Nanobody mutations at the surface of a Cytophagales DUF1573 domain-containing protein

The surface covered by the starting nanobody (VHH) combined strands and loops of the target, a DUF1573 domain-containing protein from Cytophagales, possibly represented here by one domain. It mixed small polar residues and hydrophobic side chains with several charges. All structures and binding changes described here were computed, and none was observed experimentally.

Target sequence: MRLISSLFIISVFAFSCEQNGPSDKKETNPKTDTSAISASVIPADTANLPKFSFQESEFDFGQIKEGDVVKHTFKFTNTGKTNLVISDARGSCGCTIPSYPKEPIAPGAEGTIDVQFNSKNKTGVNQKFVSIVANTYPEVSSISIKATVEAKDASTGPLAH

Starting nanobody: EVQLVESGGGLVQPGGSLRLSCAASGRIGILISAGWYRQAPGKGRELVAGIRVGLGLIGYADSVKGRFTISRDNAKNTLYLQMNSLRPEDTAVYYCAFRFLIKGDEYFTLQDYWGQGTLVTVSS

The two are predicted to dock like this:
Amino acid sequence: MRLISSLFIISVFAFSCEQNGPSDKKETNPKTDTSAISASVIPADTANLPKFSFQESEFDFGQIKEGDVVKHTFKFTNTGKTNLVISDARGSCGCTIPSYPKEPIAPGAEGTIDVQFNSKNKTGVNQKFVSIVANTYPEVSSISIKATVEAKDASTGPLAH
Amino acid sequence: EVQLVESGGGLVQPGGSLRLSCAASGRIGILISAGWYRQAPGKGRELVAGIRVGLGLIGYADSVKGRFTISRDNAKNTLYLQMNSLRPEDTAVYYCAFRFLIKGDEYFTLQDYWGQGTLVTVSS
Repeated sequence: MRLISSLFIISVFAFSCEQNGPSDKKETNPKTDTSAISASVIPADTANLPKFSFQESEFDFGQIKEGDVVKHTFKFTNTGKTNLVISDARGSCGCTIPSYPKEPIAPGAEGTIDVQFNSKNKTGVNQKFVSIVANTYPEVSSISIKATVEAKDASTGPLAH
Repeated sequence: EVQLVESGGGLVQPGGSLRLSCAASGRIGILISAGWYRQAPGKGRELVAGIRVGLGLIGYADSVKGRFTISRDNAKNTLYLQMNSLRPEDTAVYYCAFRFLIKGDEYFTLQDYWGQGTLVTVSS
């Protein structure tokens, strides 16, 4: 069964789950994970878990020209008491590509997330997110970039006279 | 889209065993957590057993500790619940649930998916 057909079937099952299920999709708050799936599976001692401490969680490239490729490095410290292991990092679009350390980050050690933004076909105000999956609690952390992408010269753009 | 298919429920006598399976298929995102829930007639839905993948944590409701075992086969995207020493109070509809990190239009979101439920009846 194709995914589109499965969506229709899942919608039928969702009626039953909505009647009896906990709340549906939500962006989790790191401090208060109240999802029913994880309600009783809560670490007994979060103080010893690894923890991201970013110097900044958002970076604004300001005004750039369409077609520019810009890069920024987000620095963090593992302020937890055990090794921090990043298993994945993904940008919200293909235009936003994160790079992360594959090695564990020791307690007190610094790491970086390098983020590249390609502004081709992204004219206007942009905010793009990077989700980072790690052995932290909660498991998903988020950082972002912003840019205001200026159109090319009107004589060369799609709206030229 | 994600589709969950549960199986393995049925009628069993007290002291018996059942194994529930929940297979996830489709364009799945990054699995964050998964679990088994149950709802007995006239009662609310409760967590039976759960897994947090990144932390490697497994948890059980007190009422099933030592009798039930949750496990996962990553290659098959399948969640299992082995239920041993079943009691009449374990009678319920059992639901699997998965939490995925899914790419949306502008953001990543955590999305929960639920199975349709499979009935377990423990009766002599």

Residues are numbered sequentially along each chain, without an antibody numbering scheme. Each variant was made from the best design so far and compared with it.

1. D105E lengthened a CDR3 aspartate that only grazed target S92. Predicted affinity was essentially unchanged, and the starting design was retained. The glutamate stayed equally peripheral, while the binder shifted and its framework Y37 lost hydrogen bonds to the backbone of target A36 and I37.

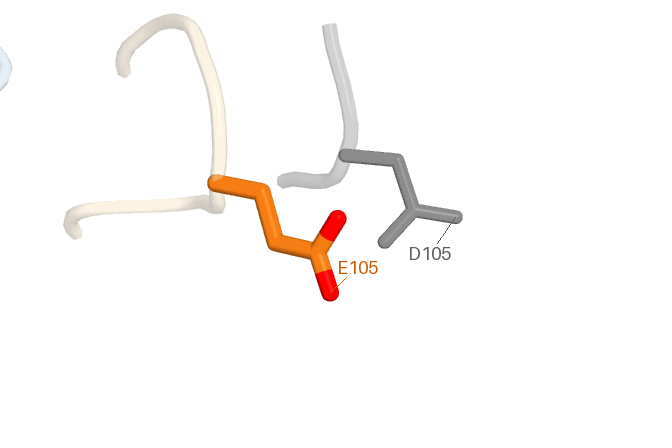
D105E, with the old binder laid onto the new pose, the old side chain gray and the new one orange; target residues, blue in the close-ups, are too distant to be drawn here. In every panel, a dashed line is a polar contact in that particular model; the text counts only contacts that most of the models share.

2. G26P, S33R and G35T in CDR1 were combined with L55R in CDR2. Binder G26 had no steady contact, S33 and G35 brushed target I37, and L55 lay against target P43, L49, N135, Y137 and E139. The variant scored far below the starting design. No reliable binding arrangement emerged. Placing a charge on the partly hydrophobic patch under L55 may have contributed, but the four mutations could not be separated.

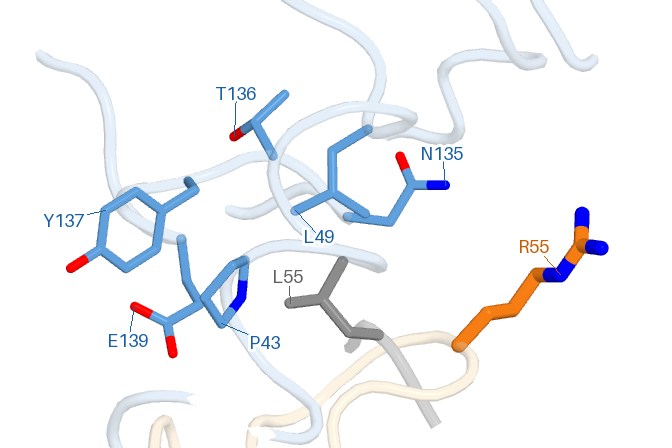
L55R with target P43, L49, N135, Y137 and E139.

3. R52F and F108Y altered CDR2 and CDR3. Binder R52 had formed salt bridges with target D33 and E139, hydrogen-bonded to S38 and rested against V41 and Y137; binder F108 covered target R90, G91, S92 and S131. Predicted affinity fell sharply, and the binder could not be placed with confidence. Phenylalanine cannot replace arginine's polar interactions, a plausible cause, although the added hydroxyl at 108 may also have mattered.

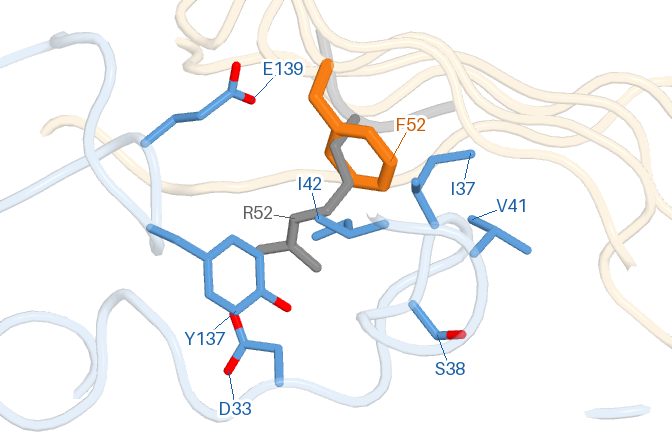
R52F with target D33, S38, V41, Y137 and E139.

4. I30Y replaced a CDR1 isoleucine that sat against target D88, R90 and V133. This variant was expected to be a weaker binder. Tyrosine kept D88 and V133 but lost R90, and in the shifted complex binder L55 left target P43, while binder R99 reached target I37. The ring probably fitted this strand surface less well than the compact isoleucine.

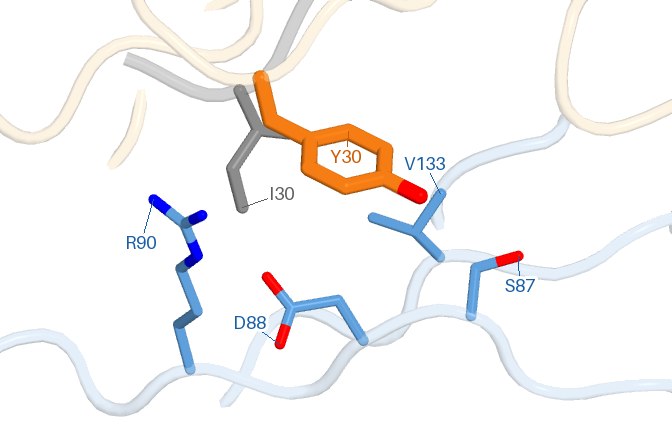
I30Y with target S87, D88, R90 and V133.

5. L55R returned, paired with G59S, both in CDR2. The leucine had occupied the patch around target P43, L49 and Y137, while the glycine lightly touched target V41. The pair was expected to hurt binding severely, and no dependable pose was found. Both variants containing L55R had now fared alike, suggesting that the patch disfavored arginine, though neither tested it alone.

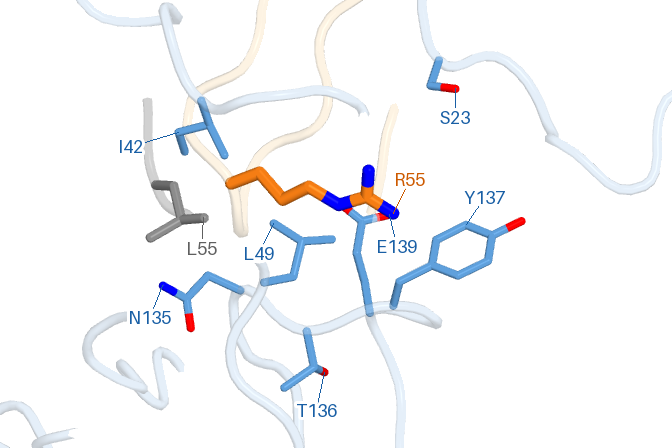
L55R with target L49, N135, T136, Y137 and E139.

6. R52A, on its own, truncated the arginine that linked the binder to target D33, S38, V41, Y137 and E139. The modelled interface deteriorated greatly. Alanine retained only V41, and as the binder moved, its Y37 lost the hydrogen bond to target A36 and its A97 left target I37. Arginine's reach and charge apparently anchored CDR2, consistent with the result for the variant containing R52F.

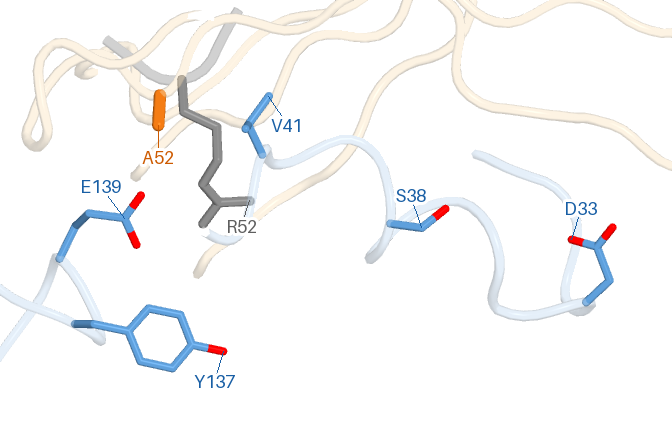
R52A with target D33, S38, V41, Y137 and E139.

7. R27W put tryptophan at a CDR1 position with no lasting target contact. The variant scored about level with the starting design and was not adopted. Tryptophan found no partner either. The binder shifted, bringing its K103 against target S92 and taking its L55 off target P43, with no evident net effect.

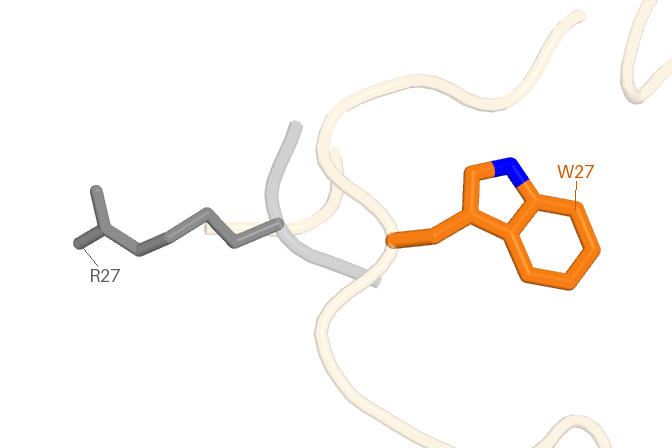
R27W, with the old binder laid onto the new pose and no target residue near enough to draw.

8. I32L exchanged one isomer for another in CDR1, where isoleucine contacted target E139 and V140. Predicted affinity fell. Leucine kept V140 but traded E139 for V133, and binder K103 met target S92 as the pose changed. Because size and hydrophobicity were preserved, the position of the side-chain branch probably mattered, either for fit or for loop shape.

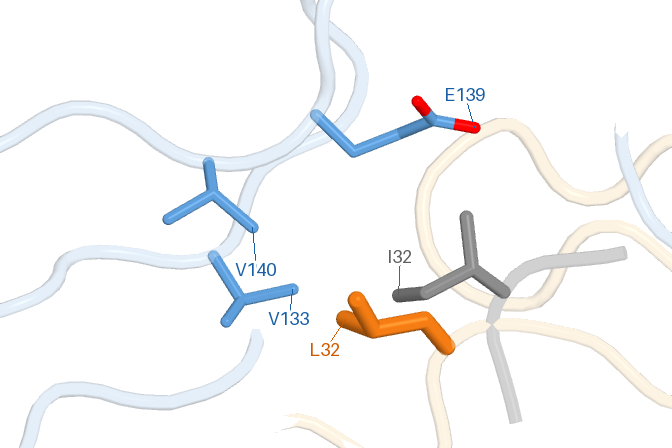
I32L with target V133, E139 and V140.

9. R27S shortened the same unengaged CDR1 arginine. It was expected neither to help nor to hurt appreciably, so the starting design remained the best so far. Serine made no steady contact, although the pose shifted. Tolerance of both a large and a small replacement suggested that position 27 lay outside the interface.

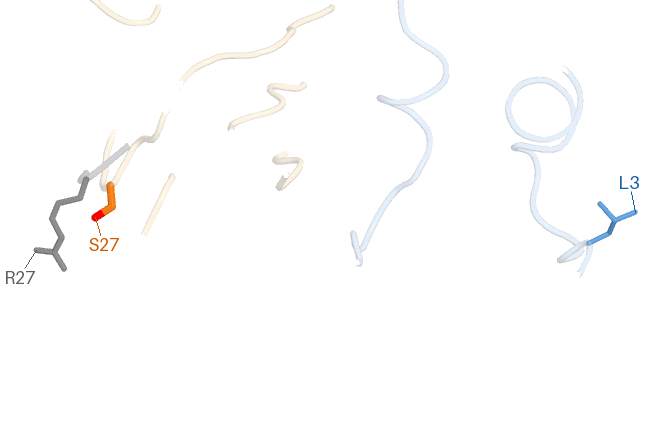
R27S with target L3.

10. G54V in CDR2 was combined with E106D in CDR3. The glycine had skimmed target N135 and E139, and the glutamate had formed a salt bridge with target K128. The modelled interface improved, and both mutations were carried forward. Valine nestled against target V133, A134 and E139, while aspartate kept the salt bridge and added a backbone hydrogen bond with target S92. Either the filled space or the new bond could have outweighed the loss of binder Y37's two backbone hydrogen bonds and binder L55's contact with target P43.

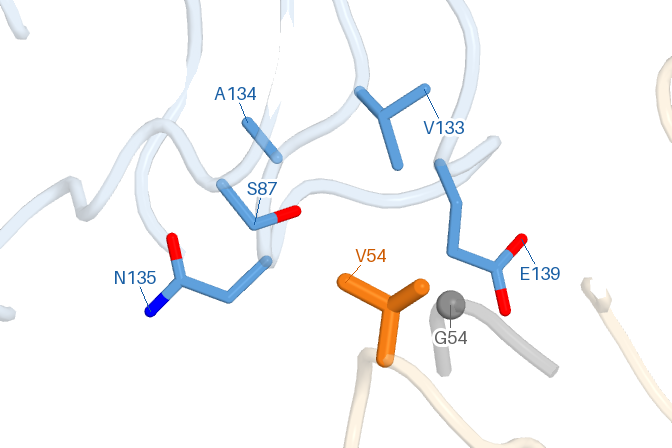
G54V with target V133, A134, N135 and E139.

11. G50D, L55F, F98Y and L110Y spanned CDR2 and CDR3. Binder L55 now contacted target L49, N135 and E139, whereas G50, F98 and L110 only brushed target V41, I37 and V140, respectively. The variant was expected to be a much weaker binder. Phenylalanine lost L49, Y98 had no steady partner, and D50 and Y110 stayed marginal. Binder R52 also lost a hydrogen bond to the backbone of target V41. Added bulk or the new charge may have displaced CDR2, but no single mutation could be blamed.

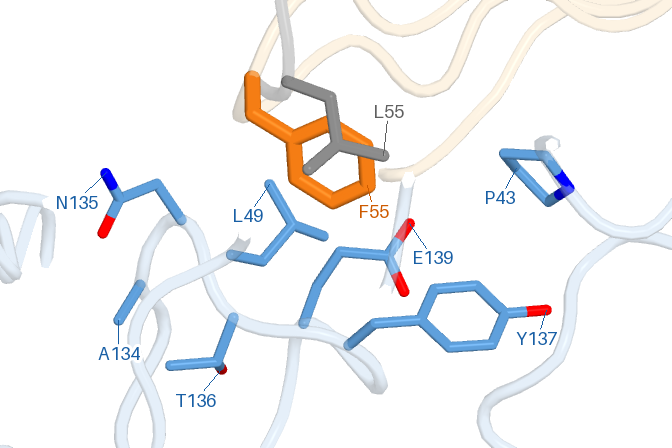
L55F with target L49, N135, Y137 and E139.

12. L55P and L110S replaced two leucines, the first seated on target L49, N135 and E139 and the second at the edge of target V140. This variant scored far below the best design so far and yielded no trustworthy pose. Proline both shortens the side chain and constrains the backbone, so it may have distorted CDR2, though a contribution from the serine was not excluded.

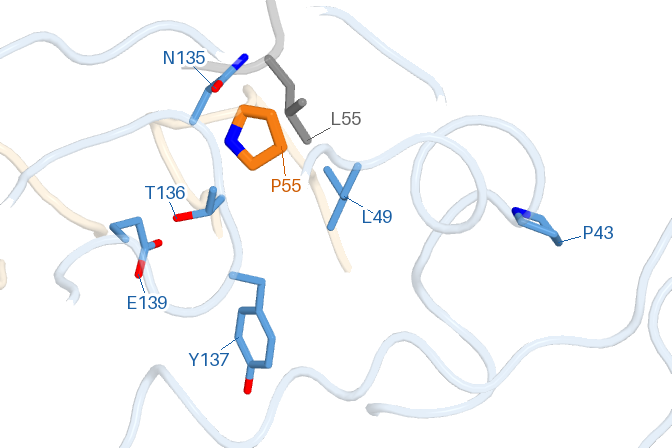
L55P with target P43, L49, N135, Y137 and E139.

13. Y107K changed a CDR3 tyrosine that lay against target F129. Predicted affinity rose, and the mutation was kept. Lysine still contacted F129, presumably through its aliphatic stem. In the adjusted pose, binder Y37 regained its hydrogen bonds to target A36 and I37, while binder F108 left target S131. The local contacts did not explain the gain, which may have come from this repositioning.

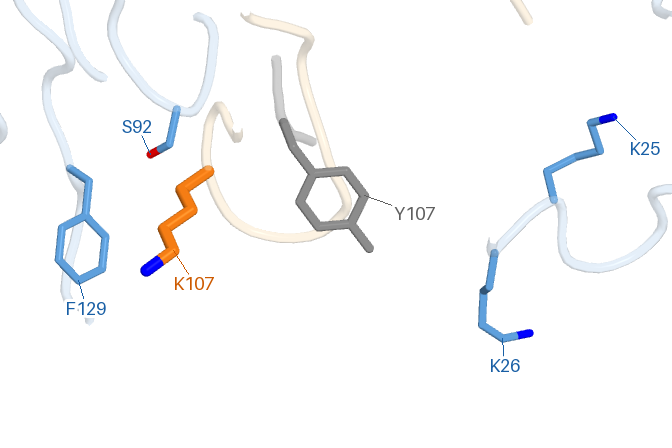
Y107K with target K25, K26, S92 and F129.

14. G56K in CDR2 accompanied R99W, D105E and F108N in CDR3. Binder G56 and D105 had no steady partners, R99 hydrogen-bonded to target S38, and F108 covered target R90, G91 and S92. The variant was expected to be a stronger binder, and all four mutations were retained. W99 lay against target I37 and hydrogen-bonded to the A36 backbone, E105 made a backbone hydrogen bond with target S92, and N108 bonded to the backbone of target G91. K56 remained unengaged. Binder S33 gained a hydrogen bond to target S40, while binder Y37 again lost its pair. The new polar contacts may have helped collectively; D105E alone had been neutral in the starting design.

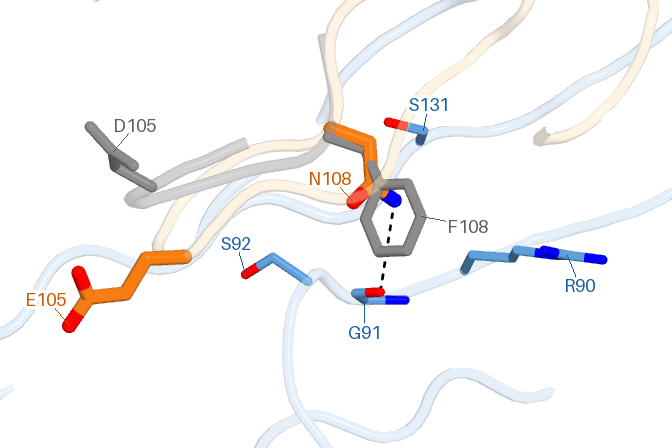
F108N and D105E with target R90, G91, S92 and S131.

15. L101Y enlarged a CDR3 leucine resting on target V140. Predicted affinity fell steeply. Tyrosine kept V140 and added a hydrogen bond to target S131, but the binder moved: its S33 lost the bond to target S40, and its R52 lost both target Y137 and the bond to the V41 backbone. New contacts formed nearby, yet accommodating the ring probably cost more than they returned.

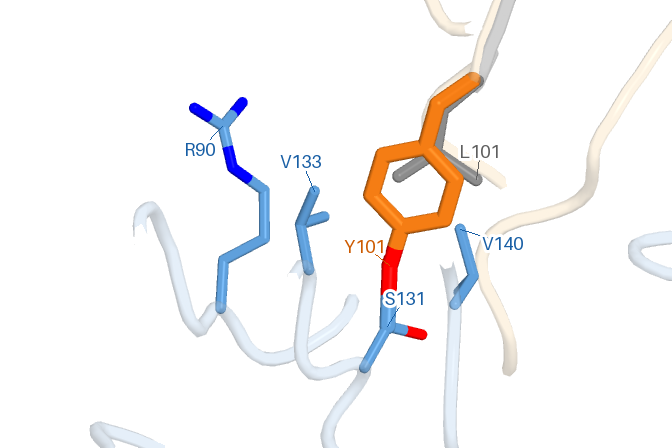
L101Y, with the old binder laid onto the new pose, beside target R90, S131, V133 and V140.

Variant 14 was the best design overall, carrying G54V, G56K, R99W, D105E, E106D, Y107K and F108N. It scored far above the starting design, and its interface was predicted with confidence.

Final nanobody: EVQLVESGGGLVQPGGSLRLSCAASGRIGILISAGWYRQAPGKGRELVAGIRVVLKLIGYADSVKGRFTISRDNAKNTLYLQMNSLRPEDTAVYYCAFWFLIKGEDKNTLQDYWGQGTLVTVSS

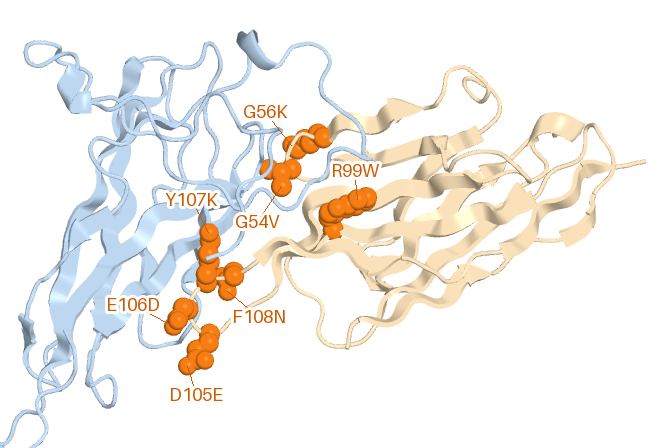
The final complex, with the target pale blue, the binder pale orange and the side chains that differ from the start as orange spheres.

The predictions favored a binder anchored by arginine at 52, pairing with target E139 and reaching V41 and Y137. Around it they favored aliphatic side chains of particular shapes: isoleucine at 30 against target D88 and R90, isoleucine at 32 and leucine at 101 against target V140, and leucine at 55 against target L49 and N135. Lysine was preferred to tyrosine at 107, beside target F129. With support only from combined mutations, they also favored valine at 54 against target V133 and A134, tryptophan at 99 on target I37, aspartate at 106 opposite target K128, and hydrogen-bonding residues at 105 and 108 along target G91 and S92. Binder position 27 tolerated very different side chains. The changes to avoid were removal of R52, tyrosine at 30 or 101, leucine at 32 and, less certainly because it was never mutated alone, replacement of L55.